# A nanobody against an antibiotic biosynthesis monooxygenase

The target, an antibiotic biosynthesis monooxygenase from an Alphaproteobacteria bacterium: MGGEPMLIVTGEIEIDPAAAEALRAAALPMMEATAREPGCRFYRFYQDVGRPGVFRVYEEWESQADLDAHMTTPHMAEWRRALGEIGVRRRQVRILSGATVREL

The starting nanobody: QVQLQESGGGLVQAGGSLRLSCAASGSNVRIIYAGWYRQAPGKQRELLASITDRGYTNYADSVKDRFTISRDNAKNTVYLQINSLKPEDTAVYYCNSDIESRGGYIDNYWGQGTQVTVSS

Predicted starting complex, target first:
């Protein structure tokens, strides 16, 4: 179904820079499992070039229903558990809805 | 300042029930996701049940016939009804929640935990 509005989820996760390897180790299987979910168009973590303890997630989802299902998956539960162990200083994420896509 | 507080734990005989509460406090807060976990001594926390702001729920197979998660949006509170309790349900129960607040940002919080002890 072309032309349907997608959802964008993006935001920052800040940890102690010393824990960055632990975050990468947790994030890799999280990205792998999420990429196989129905309705996941894009899912990736990026490290801030100037702030080594800061990571940004960028996600694109086909529908709210797909995002809702994602939020309750076993790999999300494990991700939340892992972040609890790592210690998150700040996590600020937004869900953006109603976006339309056009090429520049 | 956003905080999560669990309550409702305690000592109960096997076969009994408890209702755990997880309340979000703070100005202009809304629970987007809440999950109840438990942790027995020497074990990792395990997810038991979760619920979203749209009402989607998920349950671990081990508890899905005995535990029920629900929410009261007006009170910013999520509940876990835990029935037919067994000694192996003894653990600290934790609430984890994604909470939307000022500026539309969503952050994640853990409560301090509430002890559930099931005697035989």
């Amino acid at each position: 179904m072309g032309g349907e509005p997608m959802l964008i989820v993006t935001g920052e996760i800040e940890i102690d820079p010393a824990a960055a390897e632990a975050l990468r180790a947790a994030a890799l299987p999280m990205m792998e499992a999420t990429a196989r979910e129905p309705g996941c168009r894009f899912y990736r973590f990026y490290q801030d070039v100037g702030r080594p303890g800061v990571f940004r997630v960028y996600e694109e989802w086909e529908s709210q229903a797909d995002l809702d299902a994602h939020m309750t998956t076993p790999h999300m539960a494990e991700w939340r558990r892992a972040l609890g162990e790592i210690g998150v200083r700040r996590r600020q994420v937004r869900i953006l809805s109603g976006a339309t896509v056009r090429e520049l | 300042q956003v905080q999560l507080q669990e309550s409702g734990g305690g000592l109960v005989q096997a076969g009994g029930s408890l209702r755990l509460s997880c309340a979000a406090s703070g100005s202009n807060v809304r629970i987007i996701y809440a999950g109840w976990y438990r942790q027995a001594p020497g074990k990792q926390r395990e997810l038991l049940a979760s619920i979203t702001d749209r009402g989607y729920t998920n349950y671990a197979d081990s508890v899905k016939d005995r535990f029920t998660i629900s929410r009261d949006n007006a009170k910013n509170t999520v509940y876990l009804q835990i029935n037919s309790l067994k000694p192996e349900d003894t653990a600290v129960y934790y609430c984890n929640s994604d909470i939307e607040s000022r500026g539309g940002y969503i952050d994640n919080y853990w409560g301090q935990g509430t002890q559930v002890t099931v005697s035989s």

The site combines a helical face, including target D68, M71, T72 and R80, with an arginine-rich strand around target R91. Initially, binder Y33 in CDR1 lies against M71, T72 and R80, CDR2 covers the area around D68, and CDR3 runs along the strand.

Every structure and binding outcome here comes from computation, not experiment. Residues are numbered sequentially along each chain, without an antibody numbering scheme. All mutations are in the binder, and each round is compared with the parent, the best design so far.

## The helical face and the strand

Is it correct to say that Y33E, N58H and I106Y together outperform the parent? No, the variant is predicted to underperform, and its position on the target is uncertain. In the parent, Y33 hydrogen-bonds to target R80, N58 touches T72, and I106 pairs its backbone with V93 while contacting I95. Glutamate could attract R80 but lacks the ring's broad surface, and tyrosine may be too bulky at 106, though neither explanation is tested alone.

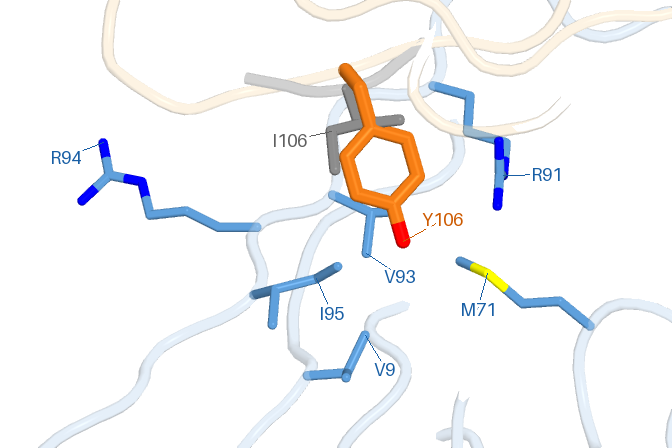
I106Y near target V93, R94 and I95, with the old side chain gray, the new one orange and target residues blue. These views use one predicted model apiece and draw its polar contacts as dashes; a bond that most other predictions lack is treated as absent in the text.

Following R54E and Y56L, how does binding compare with the parent's? It is predicted to be comparable, so the parent stays. Binder R54 forms a salt bridge with target D68, whereas E54 puts a like charge beside it. L56 keeps the tyrosine's contact with D68 and adds A69, while CDR3 loses hydrogen bonds to R91 and R94. The contacts do not explain why these losses cost so little.

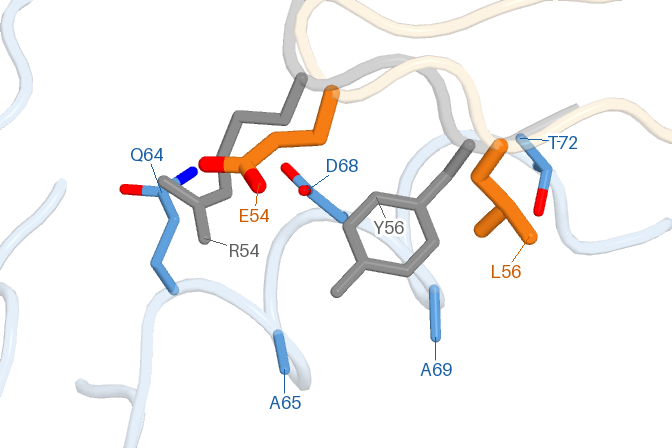
R54E and Y56L beside target Q64, D68, A69 and T72.

Would you expect N58H and D107Y to destabilise the complex? No, it is predicted to be stabilised, and this variant becomes the parent. H58 only grazes target T72. Binder D107 contacts target R91 and hydrogen-bonds to its backbone, while Y107 rests against Q92 and hydrogen-bonds there instead. The larger ring may suit the strand, although the mutations share the credit. The gain comes despite lost hydrogen bonds from Y33 to R80 and from G103 to R94.

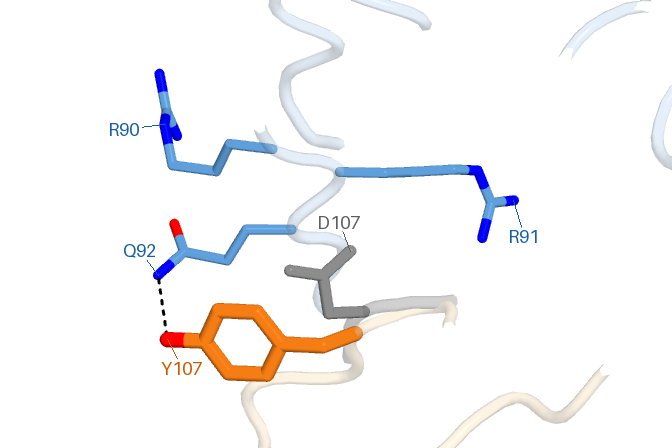
D107Y beside target R90, R91 and Q92.

Are Y33G, Y56F and I106L likely to make the binder stickier? No, it is predicted to be far less sticky, with no reliable placement. Glycine removes the ring that covers target M71 and R80, phenylalanine drops the hydroxyl from the residue against D68, and leucine changes the branching beside V93 and I95. Losing the ring is the most drastic change, but the subtler ones may matter too.

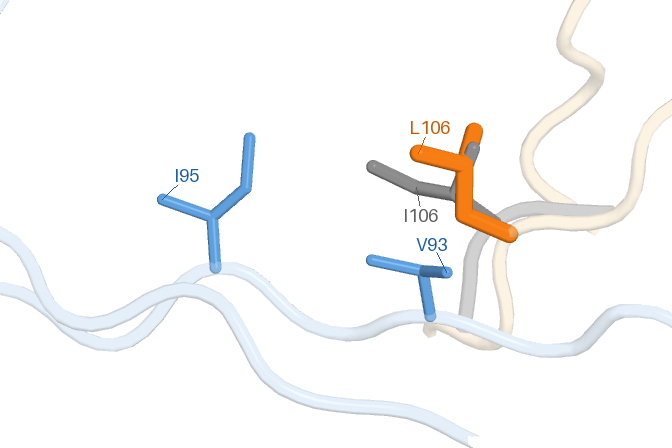
I106L laid onto the parent's pose near target V93 and I95.

Does a variant with Y33W, S50R and Y105H outperform the parent? No, it is predicted to fall far short, and its binding arrangement is unresolved. Tryptophan enlarges the ring against target M71 and R80, and arginine replaces a small serine that skims T72, so crowding is plausible. Histidine also offers less surface than Y105 lays against Q92 and R94.

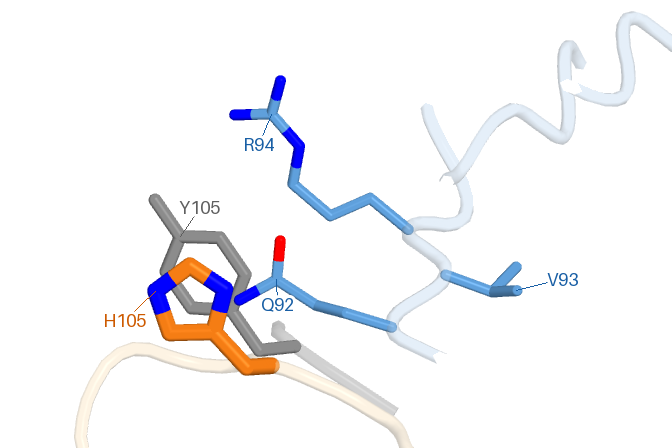
Y105H laid onto the parent's pose near target Q92, V93 and R94.

How does the binder fare following G103Y and Y107N? It is predicted to bind worse than the parent. Y103, like the glycine, hardly reaches target R94, so its bulk adds little. N107 still touches Q92 but loses the tyrosine's hydrogen bond, and binder I106 loses its side-chain contact with V93. The pair appears to loosen CDR3's hold on the strand.

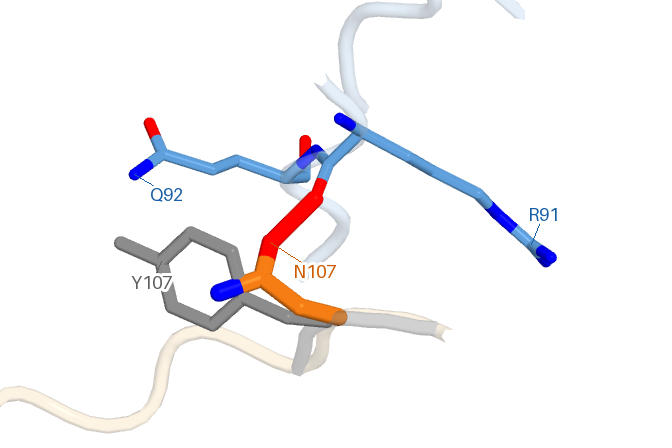
Y107N beside target R91 and Q92.

## Around target D68, M71 and T72

Would you expect V29I, R54N and H58K to destabilise the complex? No, the prediction is a more stable complex, and all three carry forward. Position 29 makes no lasting target contact before or after. N54 replaces the salt bridge to target D68 with a hydrogen bond, and K58 rests more fully against T72, which its long side chain may reach more easily.

The wider interface changes as well. Binder Y56 gains T72, Y105 gains R90, and the G103 backbone bonds to Q92, while framework residues Y37, Q44 and L47 lose their contacts with target A77 and R81. The benefit may lie in this resettling rather than in any one mutation.

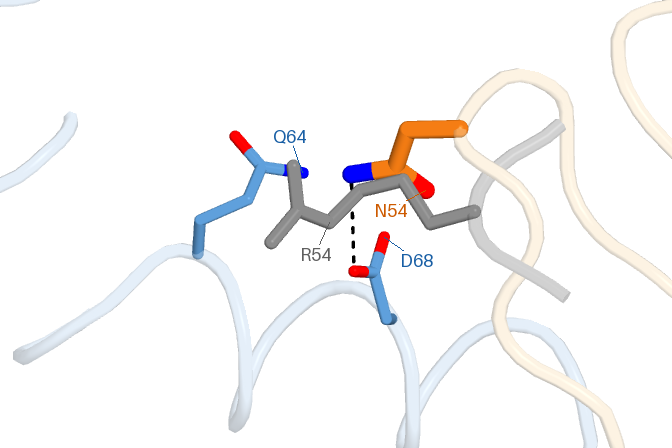
R54N beside target Q64 and D68.

Are Y33F, G103I and Y105P likely to make the binder stickier? No, predicted binding is far weaker, and no dependable pose emerges. Phenylalanine keeps a ring for target M71 and R80, but isoleucine restricts the backbone that bonds to Q92, and proline removes the ring lying on R90 and Q92. A distorted CDR3 could account for this, so the value of the Y33 hydroxyl remains unknown.

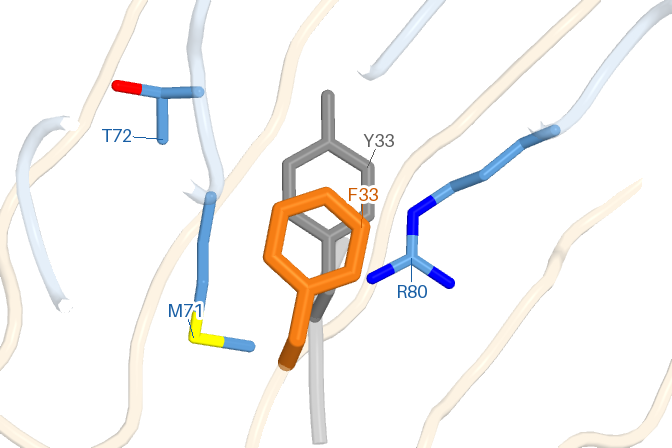
Y33F near target M71, T72 and R80.

Is it correct that Y33L with Y107F outperforms the parent? No, it is predicted to do far worse and cannot be placed with confidence. Leucine replaces the flat ring against target M71 and R80. Y107 in this parent lies along R89 and R90 and hydrogen-bonds to the R89 backbone, and phenylalanine has no hydroxyl to offer there. Either loss could be responsible.

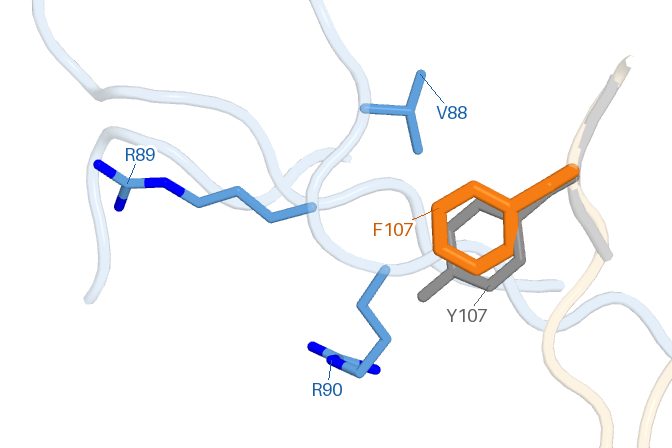
Y107F laid onto the parent's pose near target V88, R89 and R90.

Following S50V and Y105L, how does the binder compare? It is predicted to bind far worse, with its orientation in doubt. Valine puts a branched, nonpolar group where serine brushes target T72. Leucine replaces the ring against R90 and Q92, and may fit their flat polar groups less well than tyrosine does.

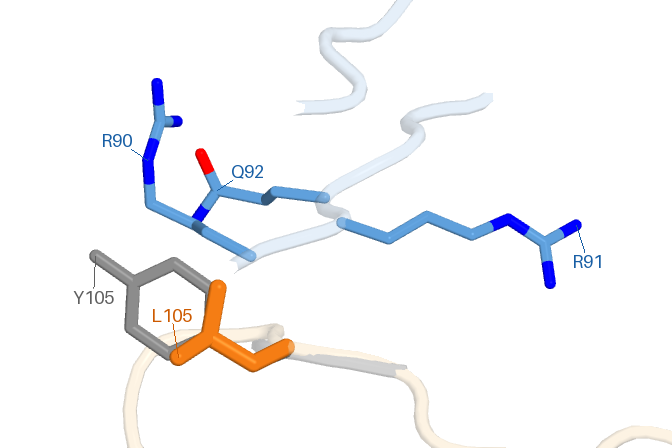
Y105L laid onto the parent's pose near target R90, R91 and Q92.

## CDR3 and the ring at position 56

Would you expect E100I and G103A to destabilise the complex? No, they are predicted to stabilise it, giving a new parent. Neither E100 nor I100 keeps steady contact with the target, and A103 retains the backbone hydrogen bond to Q92. Binder I106 gains contacts with R91 and V93. Meanwhile, binder D53 no longer sits near the like-charged D68, T52 leaves M71, and D98 loses its salt bridge with R91. The effect seems indirect, perhaps because alanine limits the loop's flexibility with little added bulk.

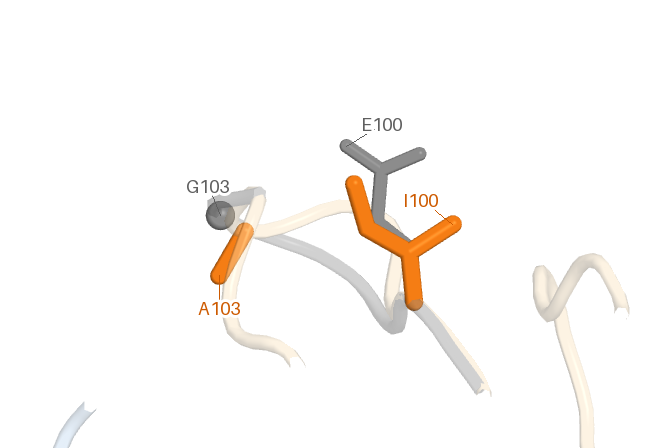
G103A and E100I, with no target residue close enough to be drawn.

Are Y56L and Y107K likely to make the binder stickier? No, it is expected to be far less sticky, and its pose is uncertain. Y56 spans target D68, A69 and T72, while Y107 covers V88, R89 and R90. Lysine trades that ring for a positive charge beside arginines. The earlier tolerance of Y56L casts suspicion on Y107K, although both the parent and the accompanying mutation differ.

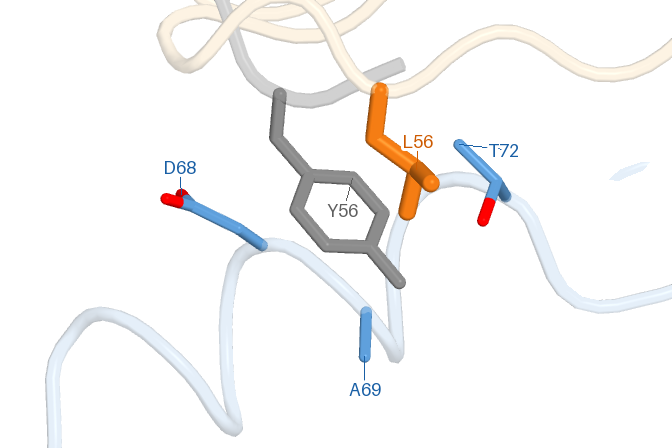
Y56L beside target D68, A69 and T72.

Does combining I32L, Y56I and G104R outperform the parent? No, it is predicted to underperform by a wide margin, without a trustworthy pose. Binder I32 only brushes target M71, and G104 scarcely meets R91 and Q92. Arginine at 104 adds bulk and positive charge near an already positive strand, while isoleucine at 56 may cover less of the helix than tyrosine.

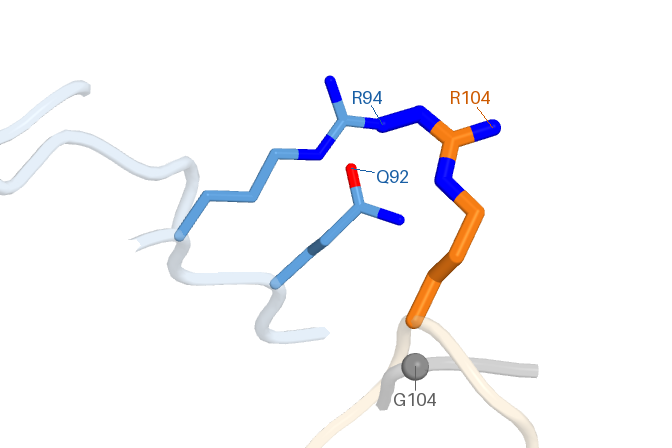
G104R near target Q92 and R94.

Following Y56I and Y105R, how does binding compare? It is predicted to be far worse, and the binder shifts. I56 keeps none of the tyrosine's steady contacts with target D68, A69 and T72. R105 retains Q92 but exchanges R90 for R94, bringing like charges together. Binder A103 and I106 lose their backbone bonds to the strand, and T52 leaves D68. Renewed contacts from Y33 to T72 and from the framework to A77 and R81 apparently cannot compensate.

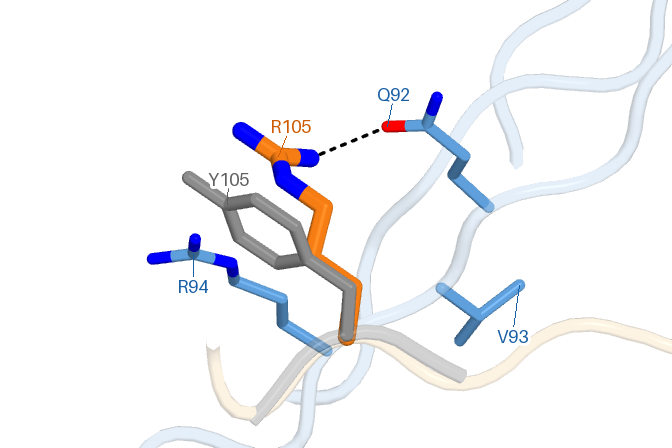
Y105R near target Q92, V93 and R94, with the old binder laid onto the new pose.

Would you expect Y33R and Y56R to destabilise the complex? Yes, it is predicted to be greatly destabilised, with no clear binding position. R56 could in principle pair with target D68, but it replaces a ring spanning D68, A69 and T72. R33 gives up the ring against M71 and R80 and may be repelled by R80.

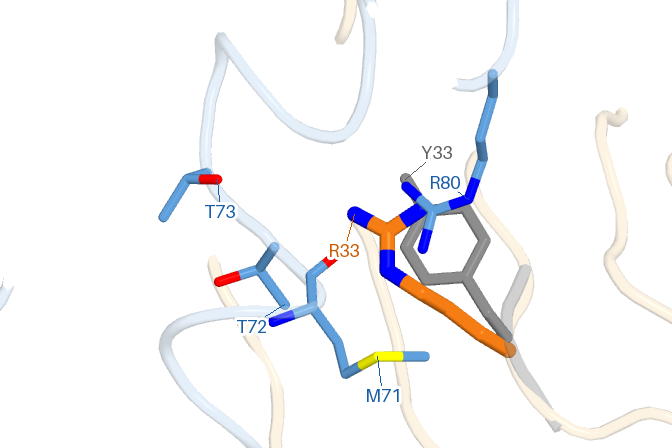
Y33R laid onto the parent's pose near target M71, T72 and R80.

Are Y56R and I106Q likely to make the binder stickier? No, predicted binding is far weaker, and the pose is again unreliable. Position 56 loses its ring against the helix. Binder I106 contacts target R91 and V93 and pairs its backbone with R91. Glutamine could keep that pairing, but it is more polar and generally favors strands less.

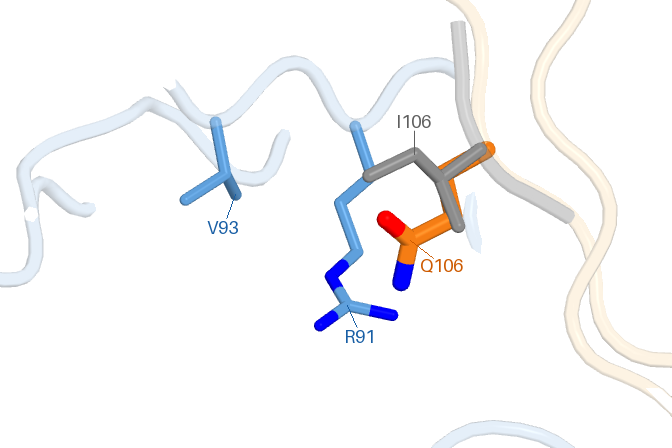
I106Q laid onto the parent's pose near target R91 and V93.

## The whole interface

The best design comes from round 11 and carries V29I, R54N, N58K, E100I, G103A and D107Y. It is predicted to bind far better than the starting nanobody, with a confidently modelled interface.

Its sequence: QVQLQESGGGLVQAGGSLRLSCAASGSNIRIIYAGWYRQAPGKQRELLASITDNGYTKYADSVKDRFTISRDNAKNTVYLQINSLKPEDTAVYYCNSDIISRAGYIYNYWGQGTQVTVSS

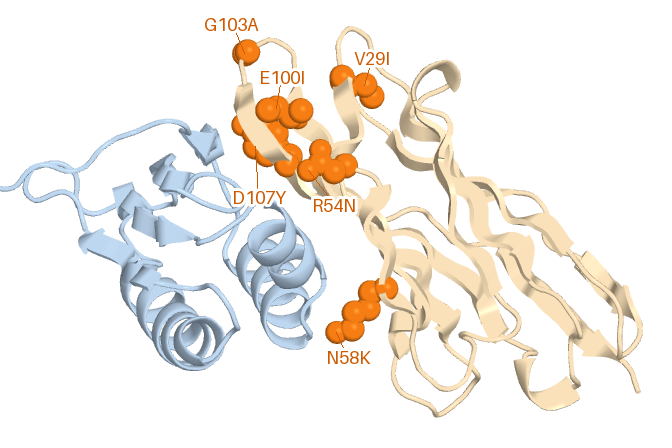
The final complex, with the target pale blue, the binder pale orange and side chains that differ from the start as orange spheres.

On the helical face, the predictions favor binder Y33 against target M71 and R80, and Y56 across D68, A69 and T72. Every variant that changes Y33 does worse, while Y56L is tolerated in one early setting. The best design also places T52 and a neutral, hydrogen-bonding N54 at target D68, K58 against T72, and the acidic D98 in a salt bridge with R80.

Along the strand, they favor backbone hydrogen bonds from a small residue at 103 and from the branched, hydrophobic I106, with tyrosines at 105 and 107 lying over the target's side chains and Y107 bonding to the R89 backbone. They disfavor variants that replace these rings, enlarge S50, put a bulky residue at 103, or bring positive charge to 33, 104, 105 or 107, near the target's arginines. Because every round combines mutations, these preferences are inferences from the overall pattern.